# Designing a minibinder for a DUF3806 domain-containing protein

The binder covers a surface formed by two helical stretches of the target, their neighbouring loops and the end of the chain, where aromatic and aliphatic side chains lie among polar and charged ones. The target is a DUF3806 domain-containing protein from Chloroflexota, possibly a single domain of it.

Target sequence: MAEAAKFLTPEQVRHLAETAEQARAGLSRLAGYEVAYDPTALQLLDEWIDRHLRQFPNPSQGMRLLWVSFLGEMFRYRHRGEWIIQEHDKGRGLAVLCPMESGSLRAVDVSSQVGRRIAHGMSASLAYVYTVISIELKAIQ

Starting binder: MKKRVSKKTFLKEMKDNLKFLLKRARYRLKKRGGGSKNAQFKADKKVKKRFFSFFFKVKDRLKELGYYID

Here is the predicted structure of the unmutated complex.
Amino acid sequence: MAEAAKFLTPEQVRHLAETAEQARAGLSRLAGYEVAYDPTALQLLDEWIDRHLRQFPNPSQGMRLLWVSFLGEMFRYRHRGEWIIQEHDKGRGLAVLCPMESGSLRAVDVSSQVGRRIAHGMSASLAYVYTVISIELKAIQ
Amino acid sequence: MKKRVSKKTFLKEMKDNLKFLLKRARYRLKKRGGGSKNAQFKADKKVKKRFFSFFFKVKDRLKELGYYID
Repeated sequence: MAEAAKFLTPEQVRHLAETAEQARAGLSRLAGYEVAYDPTALQLLDEWIDRHLRQFPNPSQGMRLLWVSFLGEMFRYRHRGEWIIQEHDKGRGLAVLCPMESGSLRAVDVSSQVGRRIAHGMSASLAYVYTVISIELKAIQ
Repeated sequence: MKKRVSKKTFLKEMKDNLKFLLKRARYRLKKRGGGSKNAQFKADKKVKKRFFSFFFKVKDRLKELGYYID
């Protein structure tokens, strides 16, 4: 069983960036101040997800894409990542391919992380997961 | 086990999280009319307690993944 990975086209990347901007605007409304692509904005994203799940336990594909796009753009902005799409047993998933300080590359499966956040709640907090992965990307081998 | 994280890197990430949590808590107090000095002190105390929980959760997870922090 082999995983296949493809870089997204420039137009697909543009669409995800626009979707992430929509998410950032939503986070700014929740916060009551301008939110940047900043690691701490994921604390606000966790709050948004919790609020949404109380009203809509099964988020739409569009809502999931908003959350996935924001998380992925965080890795693109902060860790010089590049969007990829990966194939695995359960279908396609969006990931961000990030350089590590060690010199190798790591695919951060952002769609799976959002899925785990929805399924498992704050034990899979996105602020927590991002922070752990950010530190891993900077680890010295 | 050869996975190492510098203490400087770890603490920088933690500092950024605390700074933002304090900013958010102070904003919410301003929205409610600023509160008394006692209310502000209590809000900051809550943020710091929540931050230390987050801090140790991250630290413990890194150890589980085979990293050590020096």

The 70-residue binder meets this surface with two helices and a loop at each end. Every mutation is in the binder, and each variant is made from the running best and compared with it. All structures and outcomes here are computed predictions, with no affinity measurements behind them.

## The target's last helix and tail

What happens on mutating arginine 4 to isoleucine in the opening loop and lysine 57 to tryptophan in helix 2?

Prediction: The variant comes out behind. Position 4 keeps its backbone hydrogen bond to target Ile140. Lys57 rests on target Tyr128, and Trp57 extends that contact to Val129 and Val132. However, binder Val58 and Arg61 lose target Tyr128, and binder Val5 loses target Ala139. The bulky ring may displace its neighbours, though neither mutation is tested alone.

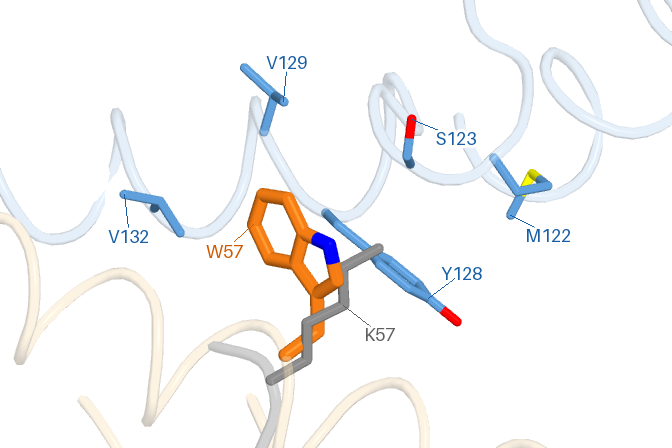
Lysine 57 to tryptophan, with the old side chain gray, the new one orange and target residues, including Tyr128, Val129 and Val132, blue. The close-ups each come from a single predicted structure, whose polar contacts are dashed; the description keeps to bonds found in a majority of the models.

How does phenylalanine 10 to tyrosine, in helix 1, fare?

Prediction: It is inferior by the score. Phe10 only grazes target Ile135, whereas Tyr10 settles against it, and binder Val5 loses target Ala139. Making room for the hydroxyl may shift the nearby loop.

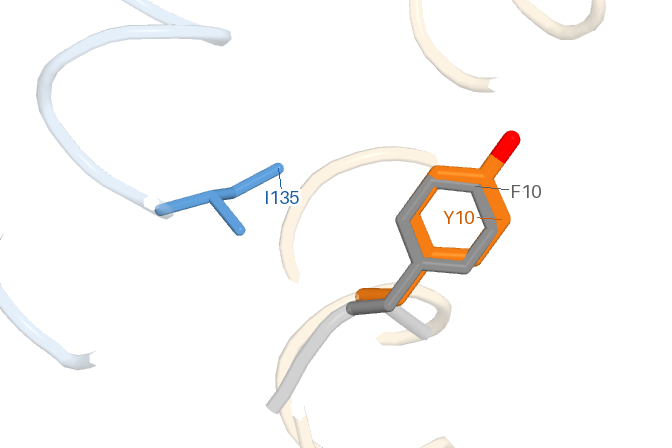
Phenylalanine 10 to tyrosine, beside target Ile135.

What follows from valine 58 to tyrosine in helix 2, with tyrosine 67 to histidine in the closing loop?

Prediction: Predicted binding is far weaker. In the running best, Val58 nestles among target Tyr128, Thr131 and Val132, while binder Tyr67 hydrogen-bonds to target Glu136 and touches Ala139. The variant cannot be placed reliably, so its contacts are unknown. Crowding at 58 or a shorter reach at 67 could be responsible.

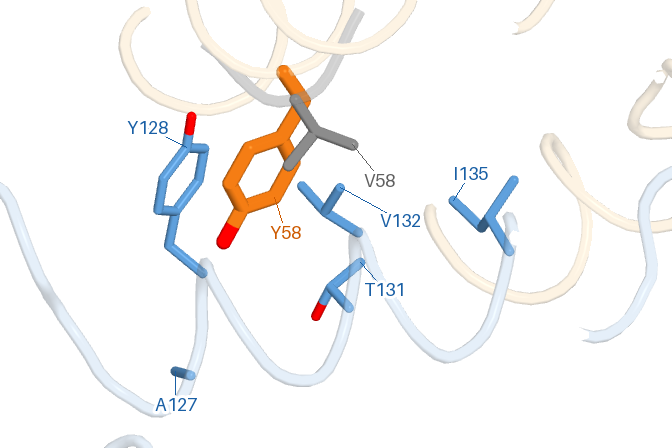
Valine 58 to tyrosine, laid onto the earlier design's pose, with target Tyr128, Thr131 and Val132.

What does arginine 4 to valine do on its own?

Prediction: The result is about level, and the mutation is not kept. Val4 makes the same backbone-to-backbone hydrogen bond with target Ile140 as Arg4. That bond uses no side-chain atoms, which probably explains the tolerance.

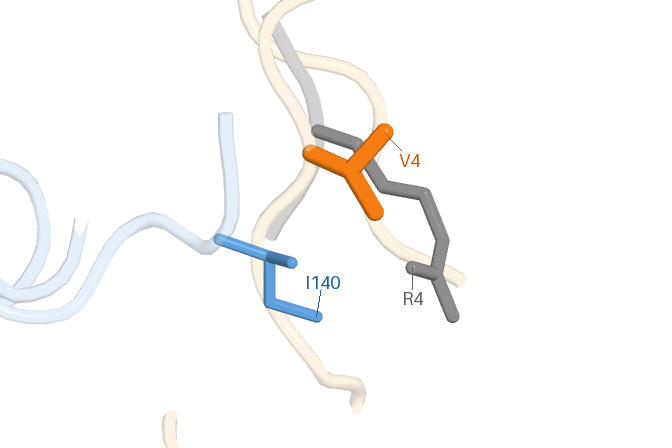
Arginine 4 to valine, next to target Ile140.

Where do arginine 61 to valine and leucine 65 to glutamine, both in helix 2, leave the design?

Prediction: It falls far behind. Arg61 lies against target Tyr128 and Val132, and binder Leu65 brushes target Val132 and Glu136. No dependable pose emerges for the variant. Valine is shorter than arginine and less suited to a helix, which may matter, but the glutamine could also contribute.

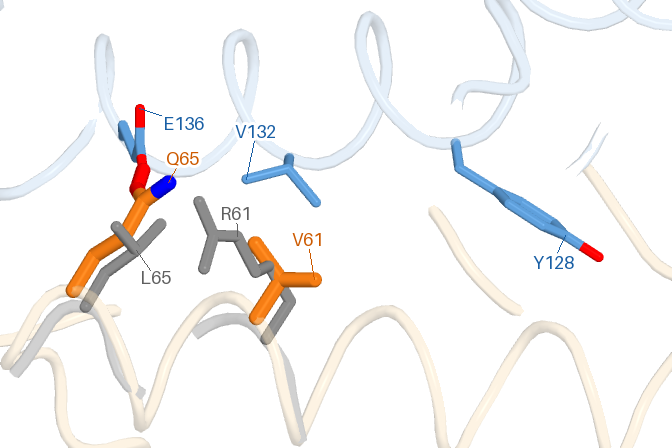
Arginine 61 to valine and leucine 65 to glutamine, with target Tyr128, Val132 and Glu136.

## The faces of the two binder helices

What is the effect of tyrosine 27 to arginine in helix 1 and lysine 48 to phenylalanine in helix 2?

Prediction: Predicted binding is essentially unchanged, so the starting design remains the running best. Tyr27 touches target Gly32 and Tyr33 and hydrogen-bonds to the Gly32 backbone, while binder Arg27 keeps only the Tyr33 contact. Neither residue at 48 steadily meets the target. Binder Val5 again loses target Ala139, so that loss alone seems insufficient to explain the earlier setbacks.

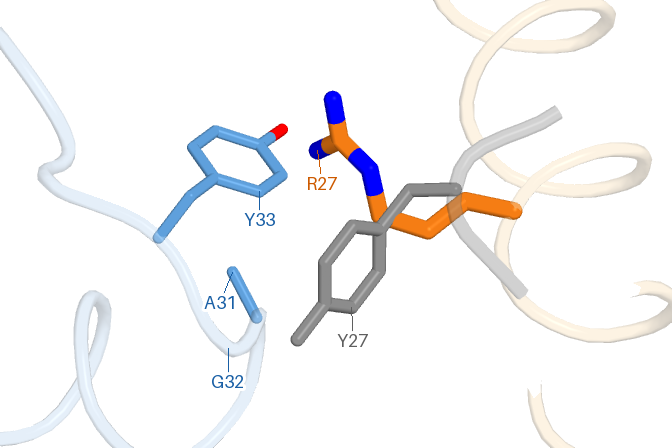
Tyrosine 27 to arginine, with target Ala31, Gly32 and Tyr33.

How does the design respond to phenylalanine 20 to tyrosine, in helix 1, plus arginine 61 to proline?

Prediction: This variant is far inferior by the score. Phe20 sits on target Thr40 and Leu44, and binder Arg61 on target Tyr128 and Val132, but the placement of their replacements is too uncertain to read. A hydroxyl may be hard to bury at 20, or proline may distort helix 2.

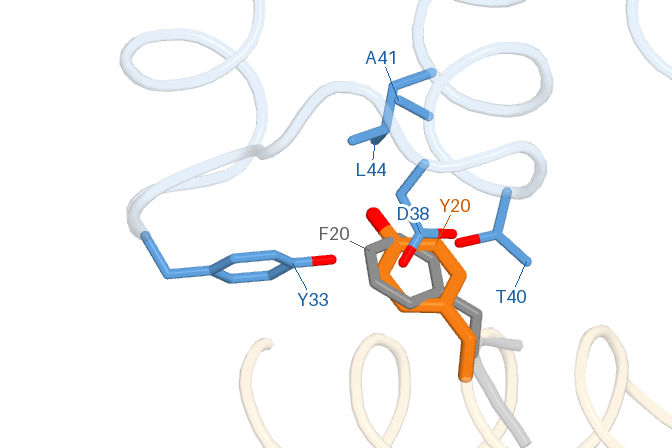
Phenylalanine 20 to tyrosine, laid onto the earlier design's pose, with target residues including Thr40 and Leu44.

What about asparagine 17 to aspartate, in helix 1, with arginine 61 to glutamine?

Prediction: The pair comes out far behind. Position 17 switches its hydrogen bond from target Gln43 to Thr131. Binder Gln61 retains the contacts with target Tyr128 and Val132 and adds a hydrogen bond to Tyr128, while binder Arg24 gains target Tyr33. These contacts do not explain the drop. Both mutations make the binder less positive, which might play a part.

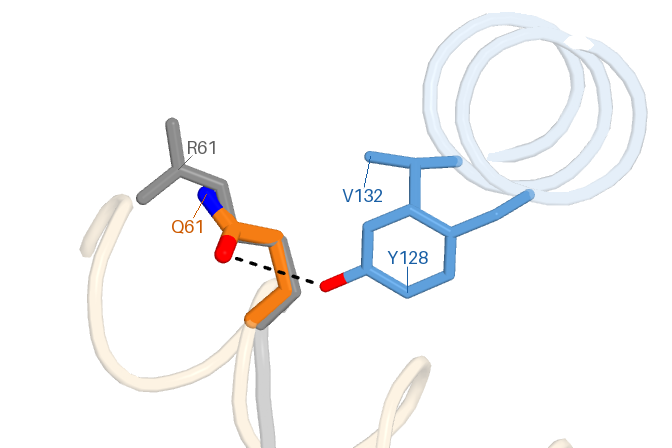
Arginine 61 to glutamine, with target Tyr128 and Val132.

How does phenylalanine 54 to arginine, in helix 2, compare?

Prediction: Predicted binding is weaker. The Phe54 ring rests against target Tyr128 and Thr131, whereas binder Arg54 leaves both and merely skims target Gln43. This patch appears to suit a nonpolar ring better than a flexible, charged chain.

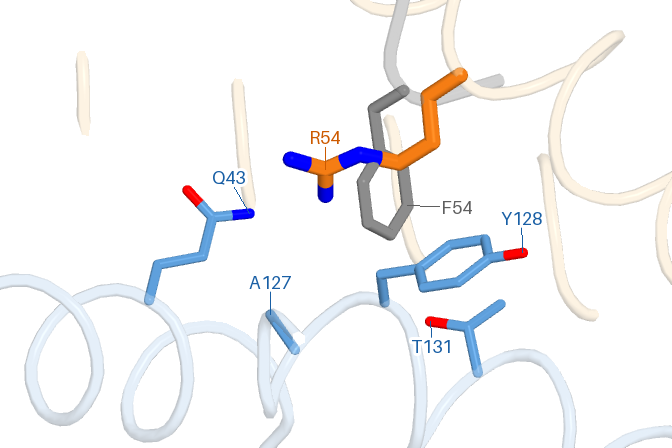
Phenylalanine 54 to arginine, with target Gln43, Ala127, Tyr128 and Thr131.

What results from arginine 61 to glutamate alone?

Prediction: By the score, it is inferior. Glu61 keeps the packing against target Tyr128 and Val132 and adds a hydrogen bond to Tyr128, so lost contacts are not the explanation. Arginine's charge or length may matter, an inference consistent with the valine, proline and glutamine variants.

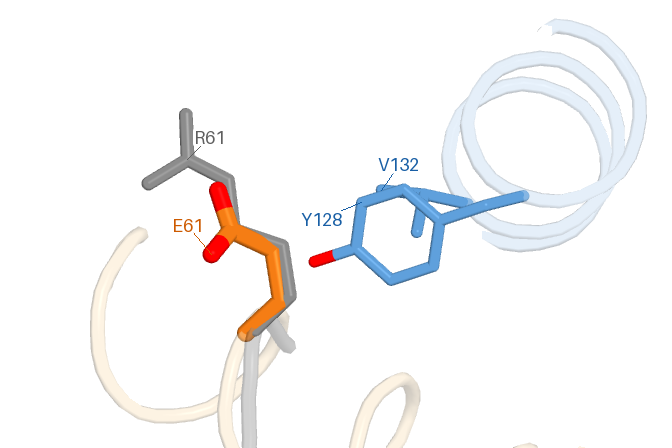
Arginine 61 to glutamate, beside target Tyr128 and Val132.

What happens in helix 1 with glutamate 13 to phenylalanine and asparagine 17 to isoleucine?

Prediction: The variant comes out ahead and becomes the running best. Glu13 touches target Ile135 and forms a salt bridge with Lys138. Binder Phe13 gives up the bridge and spreads across target Thr131, Ser134, Ile135 and Lys138. Position 17 loses its hydrogen bond to target Gln43 and only grazes Thr40, Gln43 and Thr131. Broader nonpolar packing plausibly outweighs the lost polar bonds, though neither mutation can be credited alone.

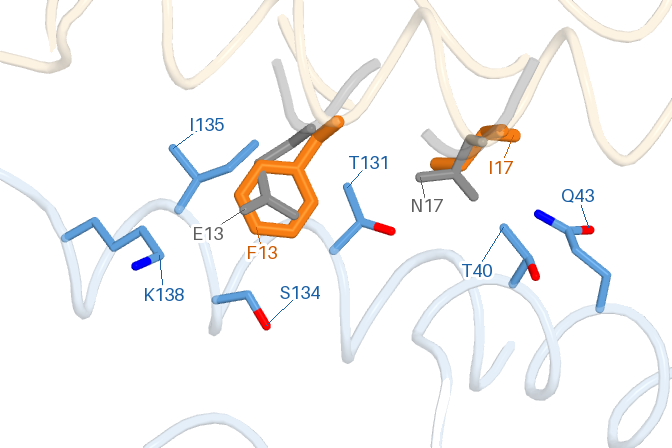
Glutamate 13 to phenylalanine and asparagine 17 to isoleucine, with target residues including Gln43, Thr131, Ile135 and Lys138.

With Phe13 and Ile17 carried forward, how do tyrosine 27 to arginine and arginine 61 to glutamate fare?

Prediction: Modelled binding is much weaker. Tyr27, which now lies on target Ala31 and Gly32, gives way to an arginine touching target Tyr33. Binder Glu61 again preserves its packing and hydrogen-bonds to target Tyr128. The direction matches that of glutamate alone, but the contacts do not account for the larger loss.

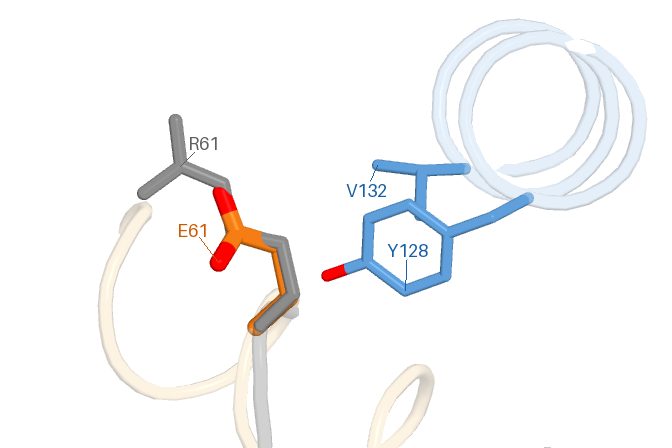
Arginine 61 to glutamate, with target Tyr128 and Val132.

What comes of phenylalanine 20 to methionine together with leucine 65 to valine?

Prediction: The design lands far behind the running best. Phe20 spans target Thr40, Gln43 and Leu44, of which methionine keeps only Thr40. Position 65 loses its faint contact with target Val132 and still brushes Glu136.

Elsewhere, binder Phe13 loses target Lys138 and binder Tyr27 loses target Ala31. Binder Phe10 gains target Ile135, binder Arg24 and Tyr27 gain target Tyr33, and Arg24 is no longer near the like charge of target Arg51. Reduced coverage at 20 may outweigh these gains, although the valine could share the blame.

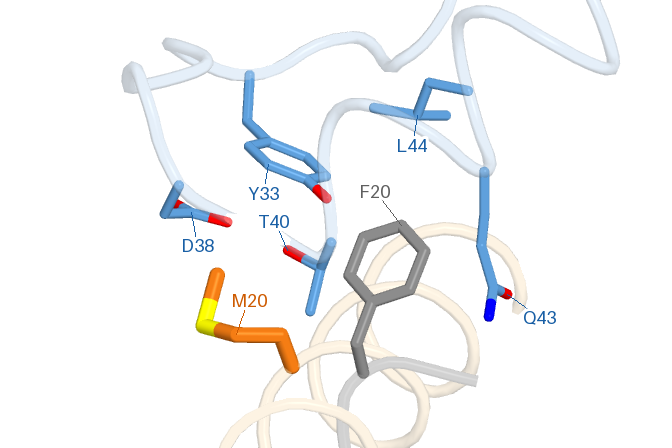
Phenylalanine 20 to methionine, with target residues including Thr40, Gln43 and Leu44.

## The edges of the interface

What do arginine 24 to histidine in helix 1 and lysine 57 to arginine in helix 2 produce?

Prediction: The variant is superior by the score, and both mutations join the running best. Arg24 touches target Leu44 and forms a salt bridge with Glu47, but sits near the target's positive Arg51. Binder His24 instead lies against target Tyr33 and hydrogen-bonds to it.

Binder Lys57 touches target Tyr128 and hydrogen-bonds to the Ser123 backbone. Arginine keeps these, leans on Ser123 and also bonds to the backbone of target Met122. Binder Phe10 gains target Ile135, and binder Tyr27 trades target Ala31 for Tyr33 and a hydrogen bond to the Gly32 backbone. Less repulsion at 24 and arginine's extra hydrogen-bond donors at 57 may both help, but their shares are unknown.

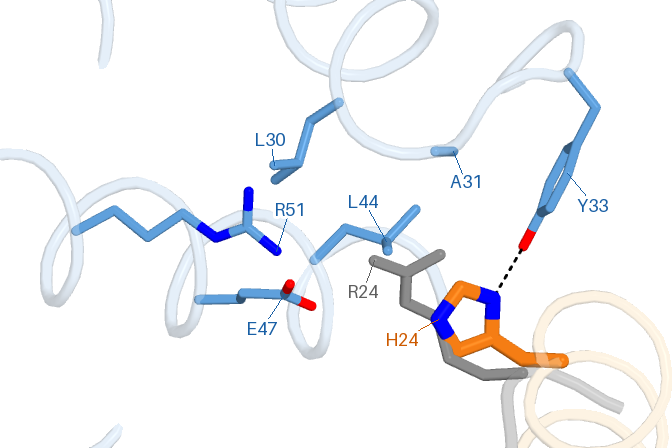
Arginine 24 to histidine, with target residues including Tyr33, Leu44, Glu47 and Arg51.

How does aspartate 16 to proline, in helix 1, turn out?

Prediction: Predicted binding is stronger, and this becomes the running best. Both residues only graze target Thr40, and binder Thr9 loses target Lys138, so the contacts leave the gain unexplained. Proline usually strains a helix, but here a local change of shape or the removal of a negative charge might help.

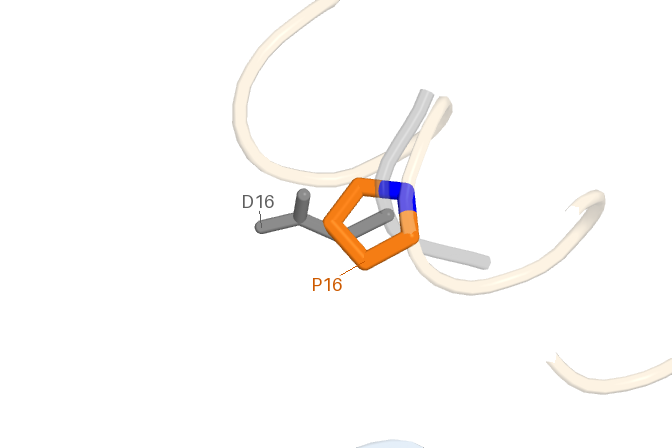
Aspartate 16 to proline, with no target residue close enough to be drawn.

What follows from lysine 3 to asparagine, in the opening loop, with proline 16 to threonine?

Prediction: The result is far inferior by the score. Lys3 lightly brushes target Ile140 and Gln141, while binder Asn3 rests more fully on Gln141. Binder Thr16, like proline, hardly meets target Thr40. The contacts offer no clear cause, and the loss of either proline's rigidity or lysine's charge could be involved.

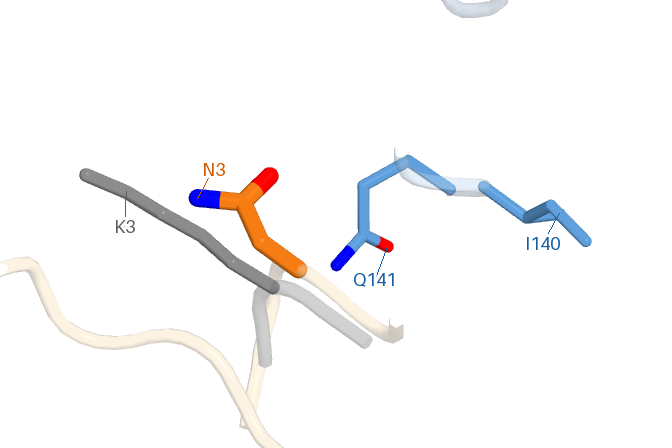
Lysine 3 to asparagine, with target Ile140 and Gln141.

## The whole interface

The overall best design carries glutamate 13 to phenylalanine, aspartate 16 to proline, asparagine 17 to isoleucine, arginine 24 to histidine and lysine 57 to arginine. It comes out far ahead of the start in the prediction, with a confidently modelled interface.

Final binder: MKKRVSKKTFLKFMKPILKFLLKHARYRLKKRGGGSKNAQFKADKKVKKRFFSFFFRVKDRLKELGYYID

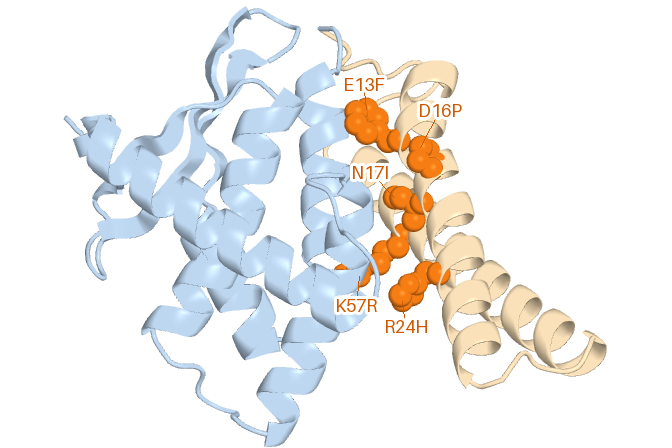
The final complex, with the target pale blue, the binder pale orange and the side chains that differ from the start as orange spheres.

The predictions favor a binder that covers the target's last helix, from Tyr128 to Lys138, with nonpolar side chains: phenylalanines at binder positions 10, 13 and 54, alongside Val5, Val58 and Leu62. Binder Arg61 lies on the same helix, and every variant replacing it falls behind. On the target's other helix, Thr40, Gln43 and Leu44 appear to suit phenylalanine at binder position 20.

Around this core, the favored design uses hydrogen-bonding side chains: binder His24 to target Tyr33, binder Arg57 to the backbone of target Met122 and Ser123, and binder Tyr67 to target Glu136. Position 4 bonds through its backbone and tolerates valine. Phe13 with Ile17, and His24 with Arg57, are supported only as pairs, while Pro16 helps as a single mutation for no evident reason.

The predictions argue against tyrosine at 10, arginine at 54 and glutamate at 61. With less certainty, because the mutations come in pairs, they also discourage large aromatics at 57 or 58 and replacing Phe20. On this target, an added contact or hydrogen bond does not by itself mean stronger predicted binding.